Client: The target is the bacterial ribonuclease VapC.

Target sequence: MYLLDTDILSNIAKRTPSTALVAKLASVPQEAQFTSSITLGEMIYGAYKLQTHTTLLLDRLEKALLPNLPVLPFDGDAARRYGEMRAELERQGTPLGEADLRIGAIALSRGLTVVTGNIRHFQRIPGLPVENWLEA

Starting minibinder: GPRKRAAIREASELLRQLAFYQRLPEVRPYFEAIRAVDAGKITLSLEALREIVRDLRRFRASLDEEVFQDGF

The predicted pose of the binder on its target:
Amino acid sequence: MYLLDTDILSNIAKRTPSTALVAKLASVPQEAQFTSSITLGEMIYGAYKLQTHTTLLLDRLEKALLPNLPVLPFDGDAARRYGEMRAELERQGTPLGEADLRIGAIALSRGLTVVTGNIRHFQRIPGLPVENWLEA
Amino acid sequence: GPRKRAAIREASELLRQLAFYQRLPEVRPYFEAIRAVDAGKITLSLEALREIVRDLRRFRASLDEEVFQDGF
């Protein structure tokens, strides 16, 4: 069961996505693939930041991606994991940015593997499985 | 032969460009078919491969080029 990070979804949105990523996405059952509300927010921000194409990009997201990719919330169970993780990482002197920390908390709370090209960021989180599908 | 391999390569490239759409019913079956061919699980005729390429080209052509943005 996999939680797809923002850079993964951004890559498949490109004209020429990673060959390795496309092959991996096709090989994993759709039912095992999720994203987070954090990633949805980042994708929506990206669409608004590219102002000349906002409506087109939002329509692409809503029609092509979201109907078949469940978006998991930052809920109470994720929040409990977040607080524990943040305190631990601060004690270790290895803090994360808020987006990565919340994505990791969602994944831990649901027993998911984070799929990201930012392996080094997520590997700081103890007990979190992390895979990079951008590389074979 | 070489014509089948060329058709498979073209279908695979079209599917790569359409990765964002791989969950749509217009595209998903062709991802599954080409994956199965690549894995040796099925064999498709040259005619069937050409039909896949034609359908994928049609779908690709229906898209506004402005949807392809880096850093989405």

Consultant: All structures and binding outcomes here are computational predictions, and none has been measured.

Client: What does Y21F do to the starting binder?

Consultant: Tyr21, in helix 1, hydrogen-bonds to target Arg60 and rests against Arg60 and Ala64. Predicted affinity falls sharply. The mutant has no reliable pose, but phenylalanine lacks only the hydroxyl, which suggests that the hydrogen bond matters in this parent.

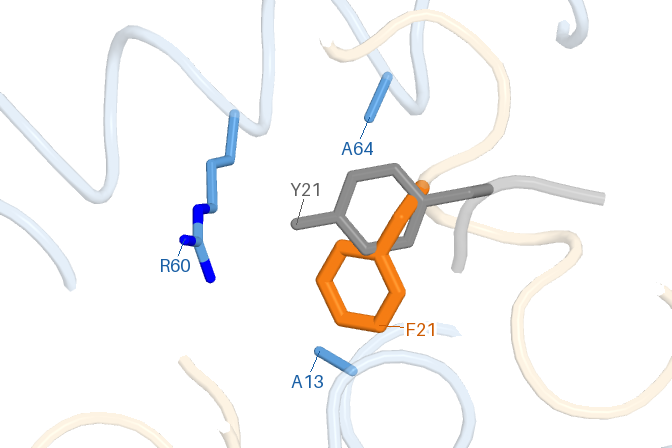
Y21F beside target Ala13, Arg60 and Ala64, with the old side chain gray, the new one orange and target residues blue. In every panel, a dashed line is a polar contact in that particular model; the text goes by what most predictions agree on, which may be fewer bonds.

Client: And F20G, next door?

Consultant: Phe20 sits among target Ile12, Ala13, Arg60, Leu61, Ala64 and Leu65, with a backbone hydrogen bond to Ile12. The mutation is computed to be highly unfavorable, leaving the pose uncertain. Glycine probably uncovers this largely hydrophobic patch and loosens helix 1.

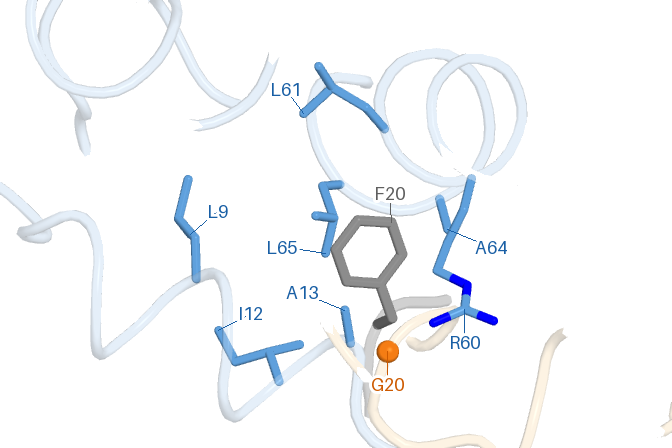
F20G among target residues including Ile12, Leu61 and Leu65.

Client: What about F72I, at the end of the binder's tail?

Consultant: Phe72 touches target Ala13, Met43, Leu57 and Leu61. Isoleucine is predicted to diminish binding. Its contacts are unclear, but a shorter, branched side chain may not span the surface that the ring covers.

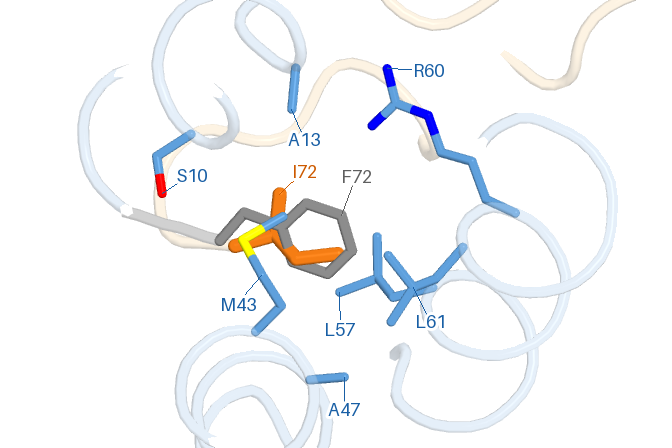
F72I with target Ala13, Met43, Leu57 and Leu61.

Client: How does R28K fare?

Consultant: Arg28, in helix 2, lies against target Gln30. Predicted affinity falls steeply, and the binder cannot be placed with confidence. Lysine keeps the charge, so arginine's reach or its flat, hydrogen-bonding guanidinium group is probably what counts.

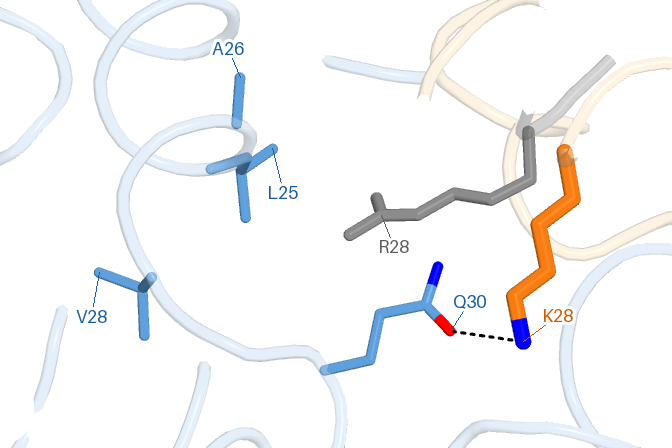
R28K near target Leu25, Ala26, Val28 and Gln30.

Client: Back at position 21, what does Y21M give?

Consultant: The parent still has Tyr21 against target Arg60 and Ala64. Methionine is computed to be strongly unfavorable, with no dependable pose. Like phenylalanine, it offers hydrophobic bulk without a hydroxyl, again pointing to the bond with Arg60.

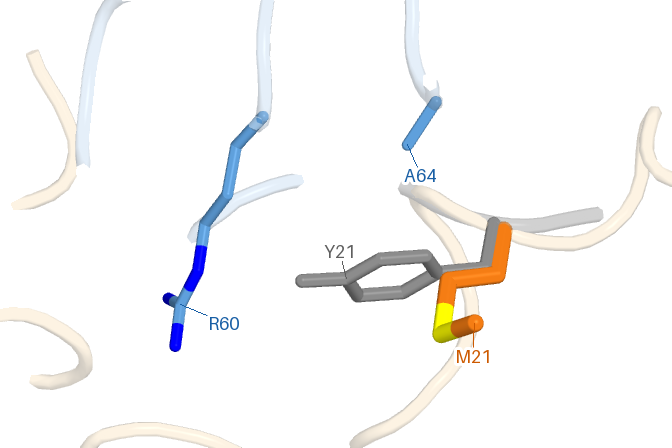
Y21M beside target Arg60 and Ala64.

Client: What happens with Q69I?

Consultant: Gln69, in the tail, touches target Leu50 and Leu57. Predicted affinity is essentially unchanged, so the parent stays. Ile69 finds no lasting contact, and binder Glu66 leaves target His53, suggesting that these contacts contribute little here.

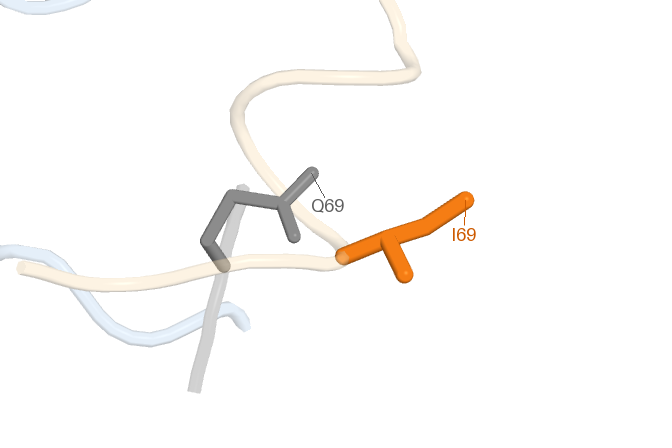
Q69I, with the old binder laid onto the new pose and no target residue close enough to draw.

Client: And R23M together with Q69H?

Consultant: Arg23, in the loop after helix 1, contacts target Gln30, Asn68 and Leu69 and hydrogen-bonds to Gln33 and Asn68. Binder Gln69 touches target Leu50 and Leu57. The pair is computed to be about neutral and is not kept. Met23 retains the same neighbors, while His69 meets target His53. Binder Gln22 and Arg28 gain hydrogen bonds, but Glu65 loses its salt bridge to target Arg15, so gains and losses may cancel.

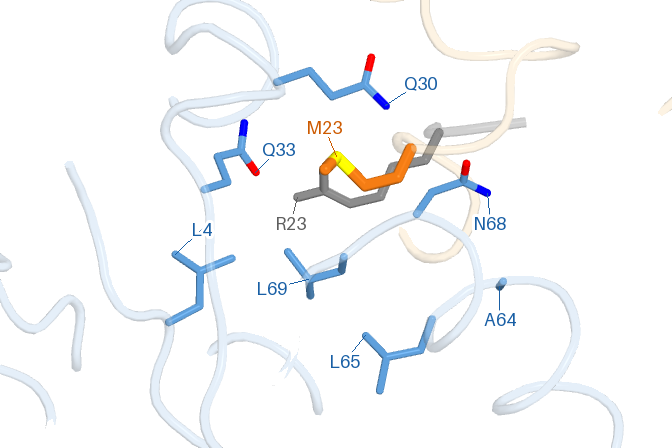
R23M among target Gln30, Gln33, Asn68 and Leu69.

Client: What is the effect of F68R?

Consultant: Phe68, in the tail, leans on target Arg15. The mutation is predicted to diminish binding greatly. No trustworthy pose emerges, though repulsion between the two arginines is a plausible cause.

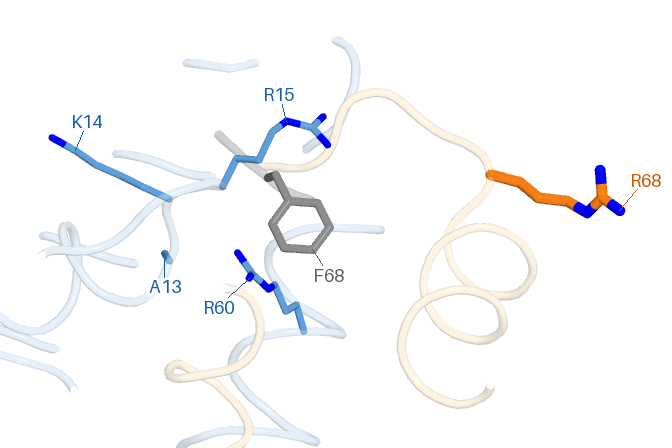
F68R laid onto the parent's pose, near target Lys14, Arg15 and Arg60.

Client: How about V67Y?

Consultant: Val67 nestles against target Leu56 and Arg60, and its backbone hydrogen-bonds to Arg60. Predicted affinity falls. The new arrangement is uncertain, but tyrosine may be too large for the space.

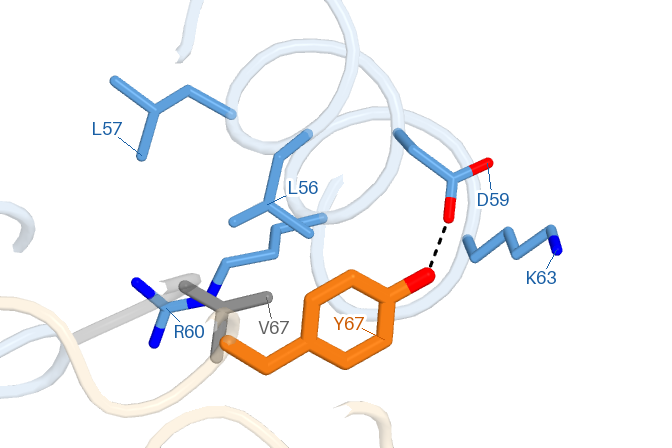
V67Y with target Leu56, Asp59, Arg60 and Lys63.

Client: And E65I?

Consultant: Glu65 forms the tail's salt bridge with target Arg15. Isoleucine is computed to be very unfavorable, and the complex is poorly defined. Losing the charge pairing probably unsettles the tail. The starting design remains the parent.

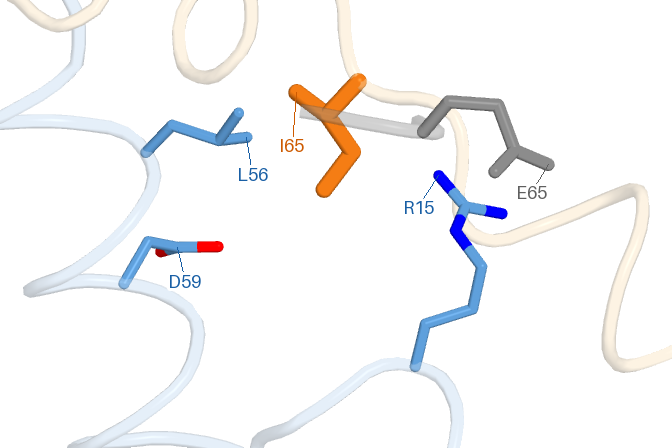
E65I laid onto the parent's pose, with target Arg15, Leu56 and Asp59.

Client: What does R16M do?

Consultant: Arg16, in helix 1, touches target Pro17 and Thr19 and hydrogen-bonds to the Pro17 backbone. The mutation is predicted to boost binding, and this mutant becomes the parent. Met16 gives up the hydrogen bond but keeps both neighbors and reaches target Val22. An uncharged chain probably suits this fairly nonpolar spot near target Arg15. Elsewhere, binder Phe20 gains target Met43, while Gln69 loses its contacts.

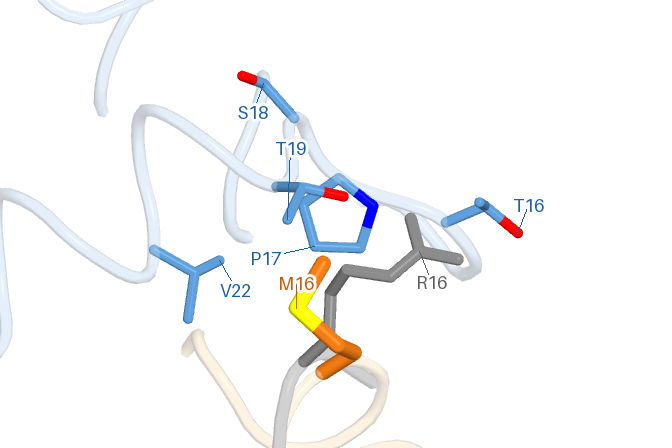
R16M beside target Pro17, Thr19 and Val22.

Client: How does D64P compare with that parent?

Consultant: Asp64, just after helix 3, touches target Leu56. Predicted affinity falls, so the mutant is set aside. Pro64 still touches Leu56, but binder Phe20 loses target Met43 and binder Phe68 loses target Arg15. Proline's rigid backbone may redirect the tail.

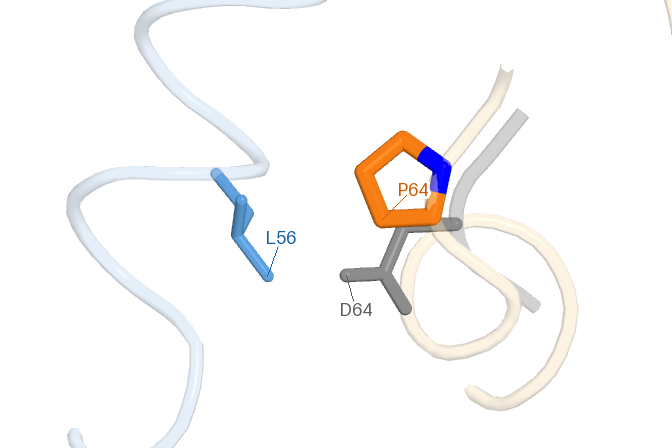
D64P next to target Leu56.

Client: What about E66T?

Consultant: Glu66 rests on target His53. Threonine is computed to be unfavorable and is not carried forward. It keeps that contact, and the small shifts elsewhere do not clearly explain the result.

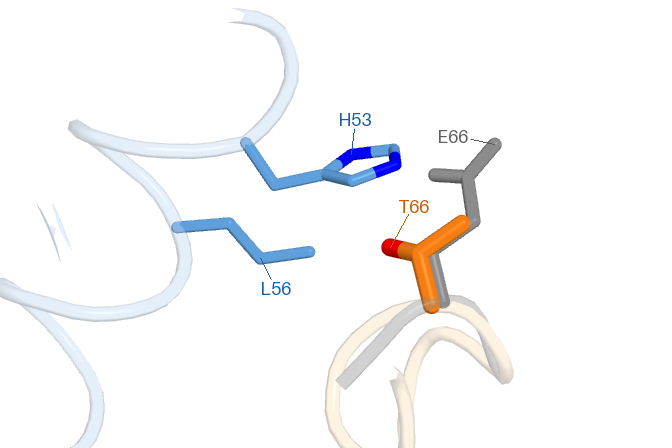
E66T with target His53 and Leu56.

Client: And A19V combined with R23T?

Consultant: Ala19, in helix 1, fits against target Ile12 and Val22, while binder Arg23 engages target Gln30, Gln33, Asn68 and Leu69. Together the mutations are predicted to diminish binding severely, with no reliable pose. Valine may crowd a tight spot, or threonine may be too short, but their effects cannot be separated.

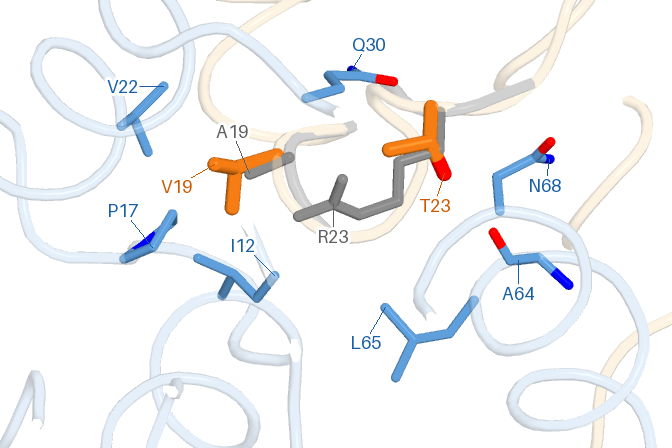
A19V and R23T laid onto the parent's pose, near target Ile12, Val22, Gln30 and Asn68.

Client: What about R23W?

Consultant: Arg23 still lies against target Gln30, Asn68 and Leu69, hydrogen-bonding to Gln33 and Asn68. Predicted affinity rises sharply, making this mutant the parent. Trp23 keeps those neighbors, hydrogen-bonds to Gln30 and Gln33, and also reaches target Leu9, Ile12, Leu25 and Leu65. Its indole apparently fills a hydrophobic pocket that neither arginine nor methionine fully occupies, while satisfying the polar rim. Binder Arg28 also gains hydrogen bonds to the target backbone.

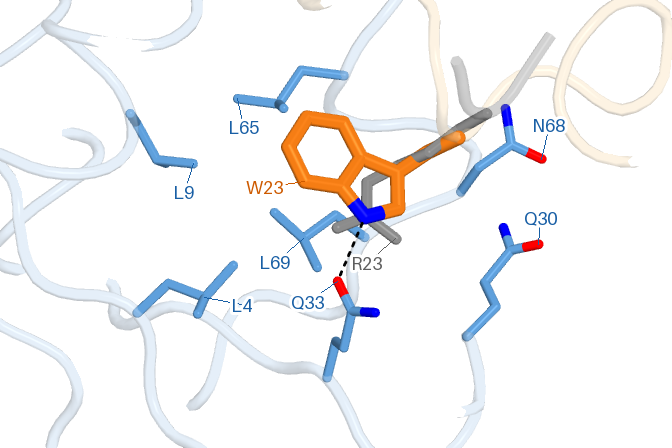
R23W among target Leu9, Gln30, Gln33, Leu65 and Leu69.

Client: How does R28Q fare in that setting?

Consultant: Arg28 now hydrogen-bonds to the backbone of target Leu25 and Val28, besides touching Gln30. Glutamine is computed to be highly unfavorable, so arginine stays. Gln28 only grazes Gln30, and binder Trp23 loses target Leu9 and Leu25. As with lysine, the missing guanidinium is the likely cause, and its bonds may help seat the tryptophan.

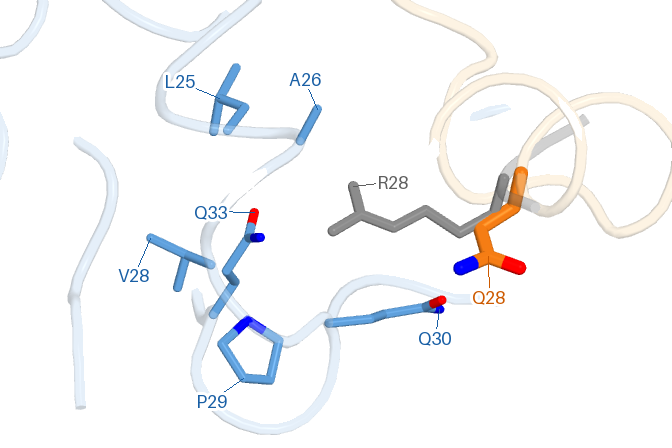
R28Q near target Leu25, Val28 and Gln30.

Client: What happens with R35A plus D64P?

Consultant: Arg35, in helix 2, touches target Ala23, Ala26 and Ser27, whereas binder Asp64 has no stable contact in this parent. The pair is predicted to boost binding and is kept. Ala35 just brushes Ala23 and Ala26, and Pro64 meets target Leu56. Binder Asp70 gains a salt bridge to target Arg15, while Val67 leaves target Arg60. The rearranged tail may help, but D64P alone is computed to be unfavorable in an earlier parent, and neither mutation is isolated in this one.

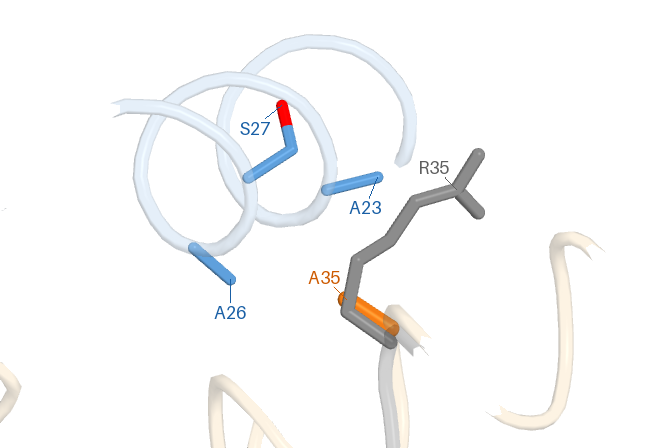
R35A beside target Ala23, Ala26 and Ser27.

Client: Which design ranks highest overall?

Consultant: The one carrying R16M, R23W, R35A and D64P, whose predicted affinity is far above that of the start.

Final sequence: GPRKRAAIREASELLMQLAFYQWLPEVRPYFEAIAAVDAGKITLSLEALREIVRDLRRFRASLPEEVFQDGF

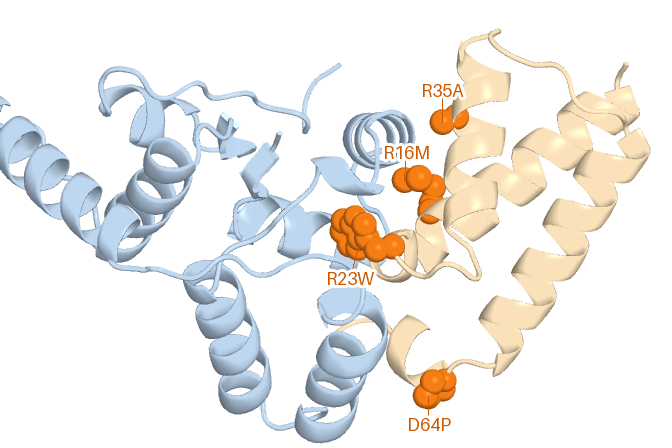
The final complex, with the target pale blue, the binder pale orange and side chains that differ from the start as orange spheres.

Client: So what does this target want from a binder?

Consultant: The predictions favor a hydrophobic center on helix 1 and the following loop. Binder Phe20 covers target Ile12, Ala13 and Leu65, binder Trp23 fills the pocket rimmed by target Gln30 and Gln33, and binder Met16 lies along target Pro17, Thr19 and Val22. Beside that center, they favor arginine at binder position 28, bonding to the target backbone, and tyrosine at 21, although its hydrogen bond to target Arg60 is absent from the final model.

In the tail, they favor phenylalanine at 68 and 72 and an acidic partner for target Arg15, supplied by Glu65 at the start and Asp70 at the end. Tail contacts shift between designs, so these preferences may depend on the parent. The predictions argue against stripping away the aromatic side chains, replacing Arg28 even with lysine, or putting arginine at 68, tyrosine at 67 or threonine at 66.